# A nanobody against a bacterial phage metallopeptidase domain-containing protein

The nanobody covers a surface of this phage metallopeptidase domain-containing protein made of short strands, acidic loops and neighbouring helices. All structures and binding outcomes here come from computation, not experiment.

Target sequence: MPDIVIDVLRPGRGHRHVVRKRDVEAFIELIPDWAELSRGLSAVILDEGGDCDGYYAAGRVIAICAFERDLVVDRDAEYVRAHAGIFERLGVETEPHAEGALVHFTRGTARAFLLLHVFLHELGHHVDRMTTRSRHDCARGEPFAEAFAFELEERVRAAYFRKIGLD

Starting nanobody: EVQLVESGGGLVQAGGSLRLSCAASGRLSDNSIIGWFRQAPGKERTFVARISWKSGSTYYADSVKGRFTISRDNAKNTVYLQMNSLKPEDTAIYYCAAIEPVSRYSTEEYWGQGTQVTVSS

Predicted structure:
Amino acid sequence: MPDIVIDVLRPGRGHRHVVRKRDVEAFIELIPDWAELSRGLSAVILDEGGDCDGYYAAGRVIAICAFERDLVVDRDAEYVRAHAGIFERLGVETEPHAEGALVHFTRGTARAFLLLHVFLHELGHHVDRMTTRSRHDCARGEPFAEAFAFELEERVRAAYFRKIGLD
Amino acid sequence: EVQLVESGGGLVQAGGSLRLSCAASGRLSDNSIIGWFRQAPGKERTFVARISWKSGSTYYADSVKGRFTISRDNAKNTVYLQMNSLKPEDTAIYYCAAIEPVSRYSTEEYWGQGTQVTVSS
Repeated sequence: MPDIVIDVLRPGRGHRHVVRKRDVEAFIELIPDWAELSRGLSAVILDEGGDCDGYYAAGRVIAICAFERDLVVDRDAEYVRAHAGIFERLGVETEPHAEGALVHFTRGTARAFLLLHVFLHELGHHVDRMTTRSRHDCARGEPFAEAFAFELEERVRAAYFRKIGLD
Repeated sequence: EVQLVESGGGLVQAGGSLRLSCAASGRLSDNSIIGWFRQAPGKERTFVARISWKSGSTYYADSVKGRFTISRDNAKNTVYLQMNSLKPEDTAIYYCAAIEPVSRYSTEEYWGQGTQVTVSS
């Protein structure tokens, strides 16, 4: 039984990995049909922090980026609107300002957000790639990945809270 | 928009070396991830190596670790793949790709047309 490769890279200045290798391993055990959904996936990497929370690479790699060391982060209005639902479900407070909001994460809620939303979103891109016969290898795109993430979060969230937790 | 052009492919004997180049036209953001991917005949495209545009941080597939080196020259807007100790199983079309963040939760991918590498035994 081949295990998924999980590699951890340096988080970069001002960042830290709030998701660790063991967190990915534990989270994967909660995902229904993981073996089927992850078919063809080469690796998961815990990558350095930057302008995005994660990405999916066409070489079948999911990347989850290191998080800002200061867990109170400034995000624009579109980002906050896009994630308002999961922020509420995780108990993440937002503090509005003229151009967006300060988002008040803890290590535990940042970890939960990166797994319950960002990881599932990138897995959605992988599933999309593996089930689509598009000329450009880009299929249904961001709307599909986002819908996939929310649907799978709903199925996994209770088990996540019970077995991994928000602390 | 970013356009990528690979060069440096060719025919080489097993044990030999090649250096691939990927010249980008257009602006790469500081947080761009630039990578090399390869596709052997009848197989799926697979990851080879990637480099962070600003920091220079690298990551390699296990199959090439220790033999291949990815590097970049920010001034020339170019990424390189130095391939040493080549094996017949390295035979593939090699693609350069850029992963550009468009927001904190989405990215876009740009791909070159590929360059053929053939390693004869």

Numbering runs sequentially along each chain, without an antibody scheme. Initially, the binder's CDR2 lies against target D7, D47 and E48, its framework meets target A58 to V61, and its CDR3 reaches across target D51 to Y55 toward the helices. Each trial mutates the parent sequence, the best design so far, and is compared with it.

1. S to R at position 52 in CDR2, with Y to L at position 105 in CDR3, is predicted to strengthen binding. The serine only grazed target E48, whereas arginine forms a salt bridge with target D47 and hydrogen-bonds to the E48 backbone, a natural match for an acidic patch. Leucine gives up the tyrosine's contacts with target E78, Y79, A82 and H83 and settles against hydrophobic V118. Both mutations enter the parent sequence, their contributions unseparated.

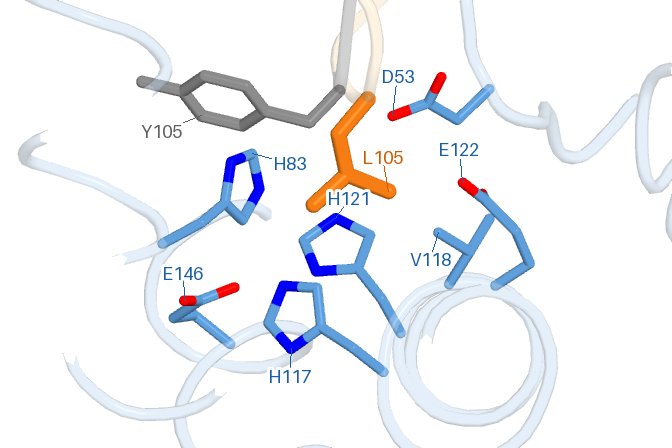
Y to L at binder position 105 near target H83, V118 and H121, with the old side chain gray, the new one orange and target residues blue. Each close-up shows one of several predicted models, with close polar atoms joined by dashes; the text counts only contacts that most of the models share.

2. With E to F at position 109 in CDR3, the design ranks worse. The glutamate only brushed target Y56 to A58 and R129, and the new ring rests against Y56. A backbone hydrogen bond between binder F47 and target G59 disappears, so the aromatic contact may not repay the disturbance in this setting. The mutation is dropped.

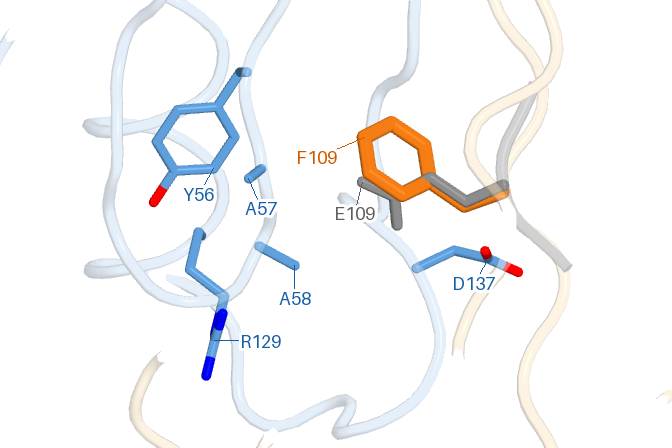
E to F at binder position 109, with target Y56, A58 and R129.

3. Predicted affinity is far lower after R to I at position 50 and Y to F at position 59, both in CDR2. Isoleucine cannot replace the arginine's salt bridge to target D47 or its hydrogen bond to target Y55. Phenylalanine still lies against target L9 and I45 but lacks the hydroxyl that bonded to D7. Either polar loss could be responsible, and neither mutation is kept.

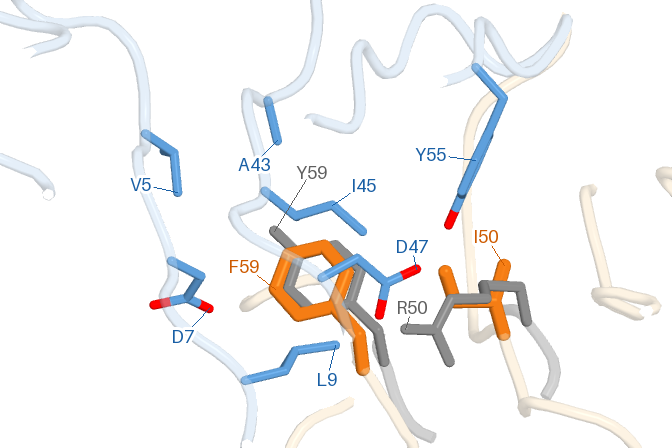
R to I at binder position 50 and Y to F at 59, with target D7, I45, D47 and Y55.

4. L to K at position 105 leaves the ranking about the same. The side chain moves from target V118 to A82 and H83, which suggests that this position has alternative resting places. Leucine stays.

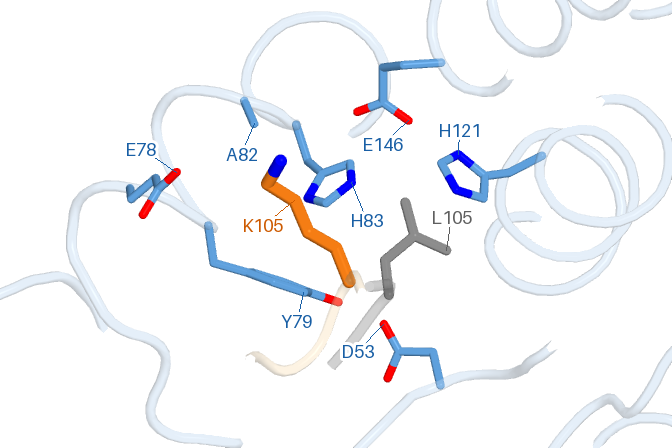
L to K at binder position 105, with target A82, H83 and H121.

5. R to H at position 104 in CDR3 ranks better. Arginine made salt bridges with target D53 and E68, but also brought its positive charge close to target R75. Histidine gives up those bridges, keeps the backbone pairing with D53, and hydrogen-bonds to R75 and the D51 backbone. Relief of charge repulsion is a plausible reason for the gain, and H104 is carried forward.

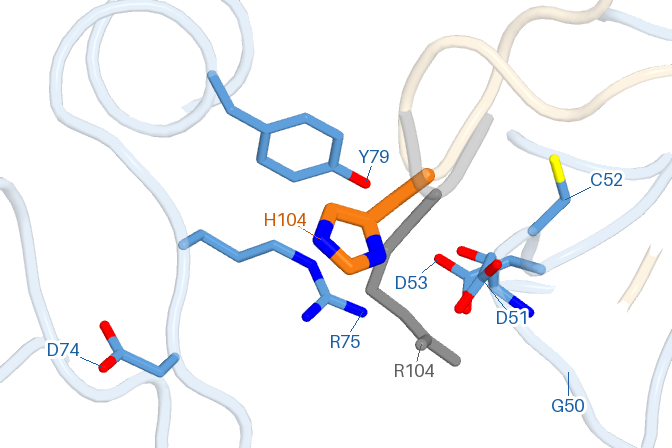
R to H at binder position 104, with target D51, D53, R75 and Y79.

6. Together, N to H at position 31 in CDR1, H to Y at position 104 and T to Y at position 107 in CDR3 are predicted to weaken binding. Positions 31 and 104 both lose hydrogen bonds to target D51, and 104 loses its bond to R75. Tyrosine 107 reaches target Y55 and Y56, where threonine made little contact, but apparently does not compensate. No single mutation can be blamed, and all are discarded.

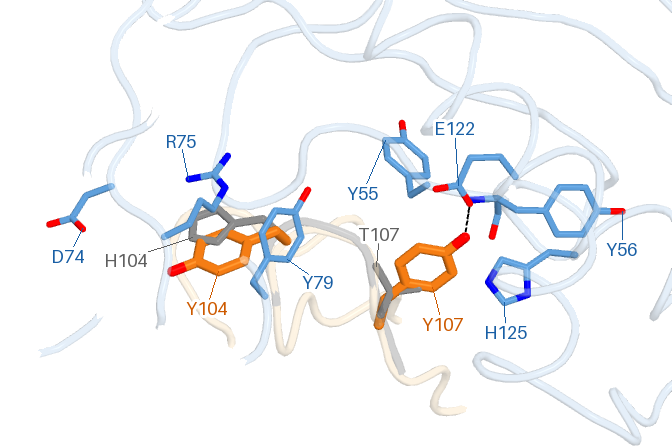
H to Y at binder position 104 and T to Y at 107, with target Y55, Y56, R75 and Y79.

7. Predicted affinity is higher with I to T at position 99, T to S at position 107 and E to F at position 109, all in CDR3. Threonine 99 trades a contact with target A57 for a hydrogen bond to the Y56 backbone, and residue 107 gains a backbone hydrogen bond to target E142. Phenylalanine gives up the glutamate's bond to the target A58 backbone and nestles among Y56, H125, D137 and C138. It reached only Y56 in trial 2, so the smaller neighbours may help it seat. All three join the parent sequence.

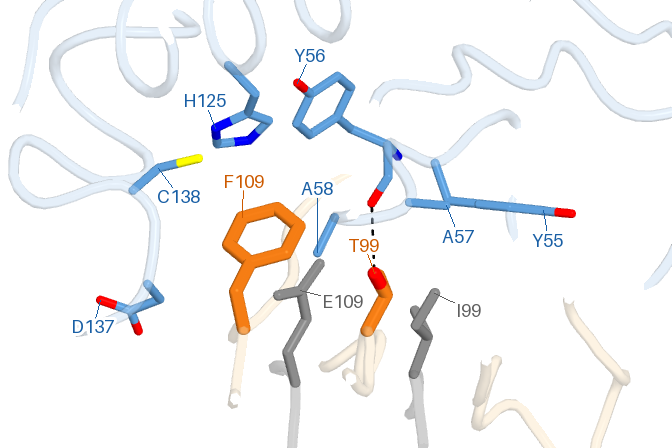
I to T at binder position 99 and E to F at 109, with target Y56, H125, D137 and C138.

8. The pairing of H to L at position 104 with S to K at position 106 in CDR3 ranks worse. Leucine touches target R75 and Y79, but the hydrogen bonds to the D51 and D53 backbone are gone. Lysine lies against target E142, as serine did, without forming a salt bridge. The lost bonds are a likely cost, though untested alone, and the parent sequence stands.

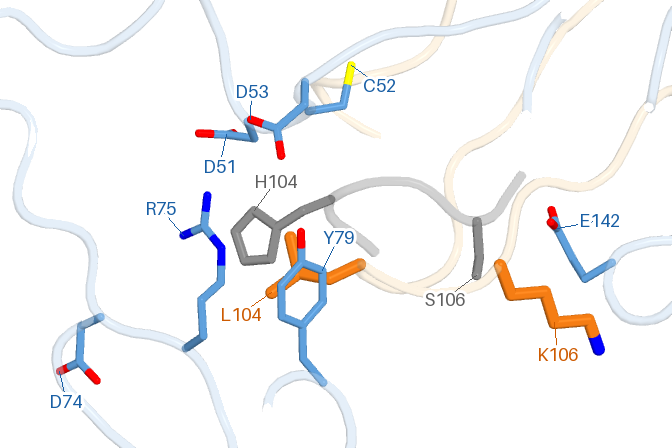
H to L at binder position 104 and S to K at 106, with target D51, D53, R75 and E142.

9. H to W at position 104 makes little difference to predicted affinity. The larger ring spreads over target G50 to D53, R75 and Y79, preserving the backbone pairing with D53 but not the bond to D51. Extra surface contact may offset that loss. Histidine is retained.

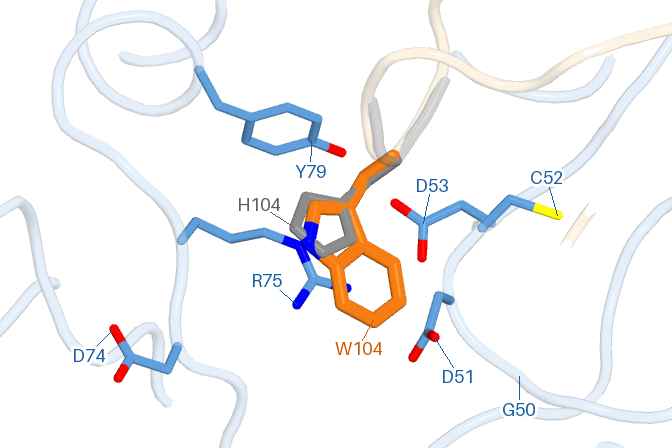
H to W at binder position 104, with target G50 to D53, R75 and Y79.

10. On its own, S to T at position 107 ranks far worse. The backbone hydrogen bond to target E142 disappears, and binder W111 and G112 lose contact with target R135. Threonine adds just a methyl group, so I infer that this stretch of CDR3 tolerates branching poorly. Serine stays.

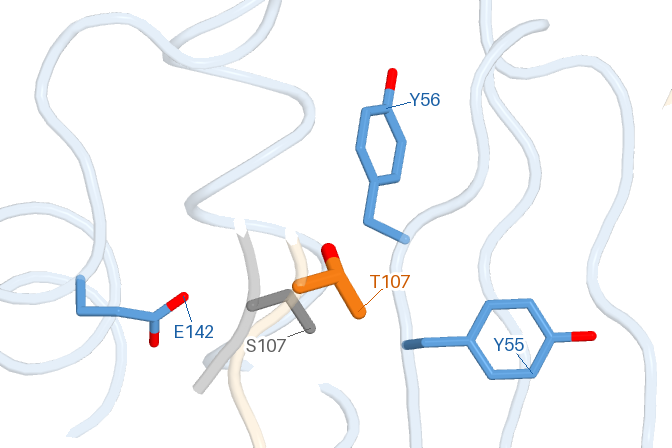
S to T at binder position 107, with target Y55, Y56 and E142.

11. R to Y at position 52, S to D at position 103 in CDR3 and S to A at position 107 are predicted to weaken binding greatly. The nanobody shifts on the target. Tyrosine meets target L9 in place of the arginine's bonds to D47 and E48, while alanine touches target Y55 and loses the bond to E142. Residue 103 makes little contact in either form. The lost polar anchors may explain the shift, and nothing is kept.

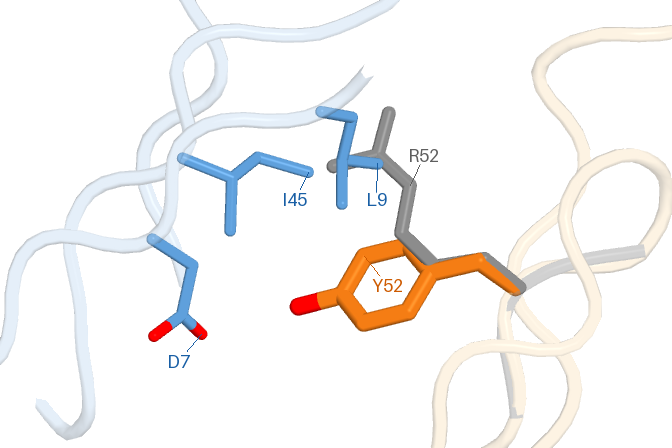
R to Y at binder position 52 near target D7, L9 and I45, with the old binder overlaid on the new pose.

12. F to Y at position 109 gives a much lower predicted affinity. Tyrosine hydrogen-bonds to the target Y56 backbone and contacts A57 and A58, but leaves H125. Binder T99 loses its own bond to that backbone, suggesting that the added hydroxyl competes with it and unseats the ring. Phenylalanine remains.

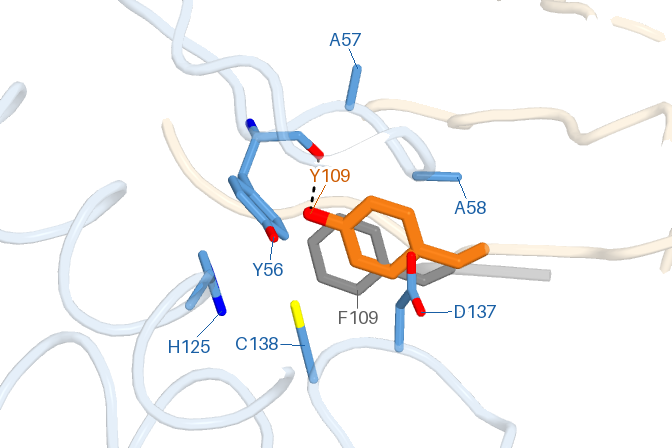
F to Y at binder position 109, with target Y56, A58, H125 and C138.

13. The design ranks far worse with S to D at position 57 in CDR2. Serine sat lightly beside target E48, and aspartate puts a negative charge next to that carboxylate. Repulsion is the likely cause, and binder F47 also loses its contacts with target G59 and V61. The mutation is rejected.

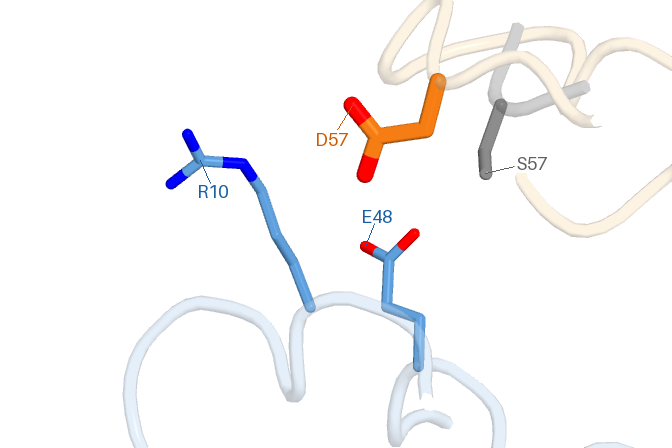
S to D at binder position 57, with target R10 and E48.

14. S to T at position 107 plus Y to N at position 110 in CDR3 is predicted to weaken binding sharply. Neither residue at 110 makes steady contact with the target. Threonine keeps the backbone bond to target E142 this time, although binder R50 loses its bond to target Y55. The result agrees with trial 10, but the E142 bond cannot be the whole explanation. Both mutations are dropped.

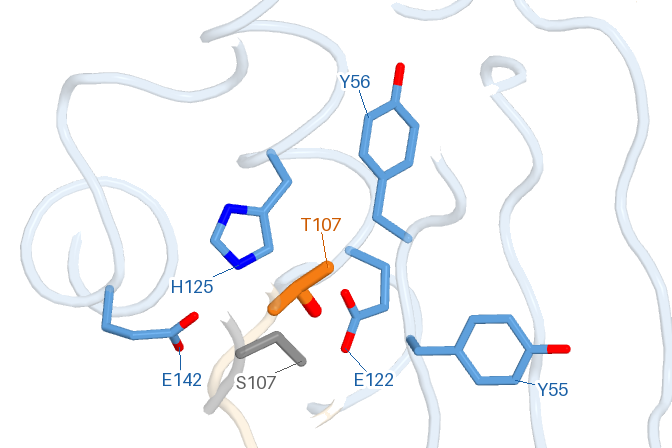
S to T at binder position 107, with target Y55, H125 and E142.

15. Combining R to Y at position 52 with H to W at position 104 ranks far worse. Tyrosine lies against target L9, I45 and D47, without the salt bridge or the bond to E48. Tryptophan again covers target D51 to D53, R75 and Y79. Since it was neutral alone, losing the arginine is the probable cause. The parent sequence is unchanged.

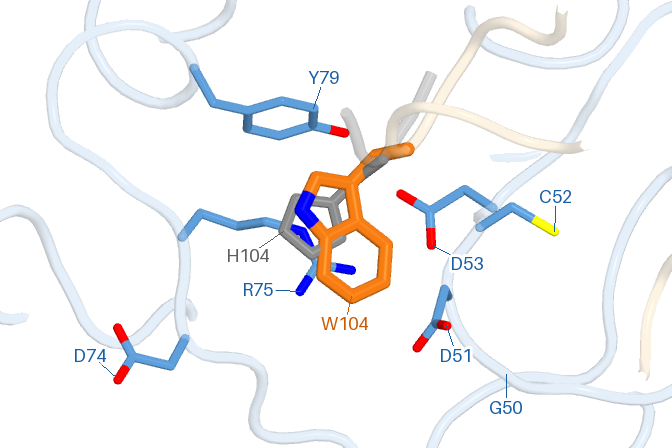
H to W at binder position 104, with target D51, D53, R75 and Y79.

16. P to V at position 101 in CDR3, with S to D at position 106, gives a higher predicted affinity. Valine touches target C52, as proline did. Aspartate keeps the serine's contact with target E142 but places its charge near both E142 and E146, which would ordinarily be unfavourable. The contacts do not explain this gain. Both mutations are kept.

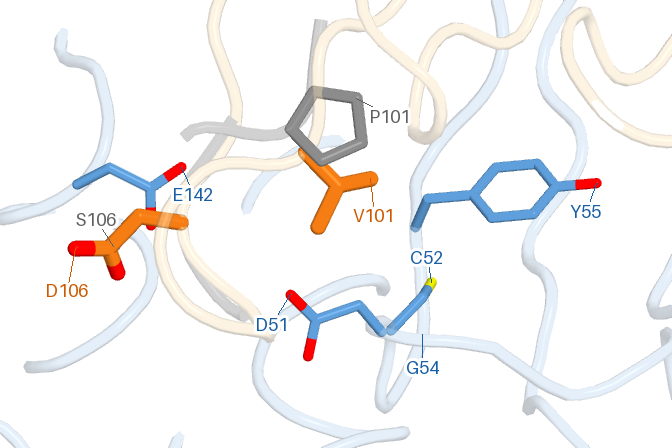
P to V at binder position 101 and S to D at 106, with target C52, Y55 and E142.

The design from trial 16 is the best overall. It ranks far better than the start, with a confidently predicted interface, and carries R52, T99, V101, H104, L105, D106, S107 and F109.

Final nanobody: EVQLVESGGGLVQAGGSLRLSCAASGRLSDNSIIGWFRQAPGKERTFVARIRWKSGSTYYADSVKGRFTISRDNAKNTVYLQMNSLKPEDTAIYYCAATEVVSHLDSEFYWGQGTQVTVSS

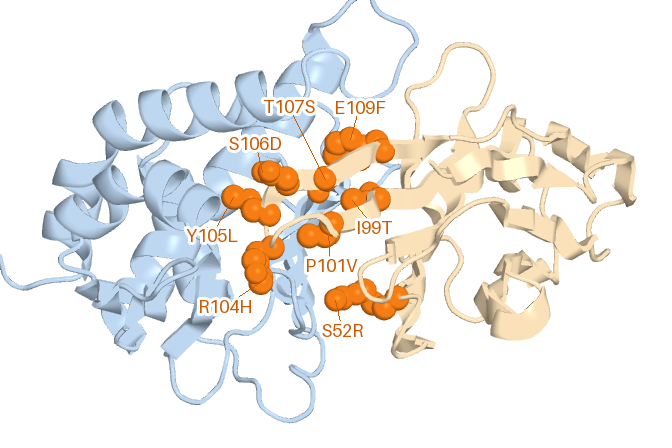
The final complex, with the target pale blue, the binder pale orange and side chains that differ from the start as orange spheres.

Against this target, the predictions favor positive charge facing its D47 and E48, supplied by binder R50 and R52, alongside binder Y59 bonding to target D7. Binder F37 and F47 provide aromatic cover around target G59 throughout the retained designs. In CDR3, they favor histidine or tryptophan at 104, with the backbone paired to target D53, and a small serine at 107 beside target E142. Phenylalanine at 109 suits the site between target Y56 and H125 when accompanied by T99 and S107. Position 105 accepts leucine or lysine, while V101 and D106 are supported only as a pair. The predictions argue against an acid at 57, tyrosine at 52 or 109, threonine at 107, and stripping the polar groups from 50 and 59 together.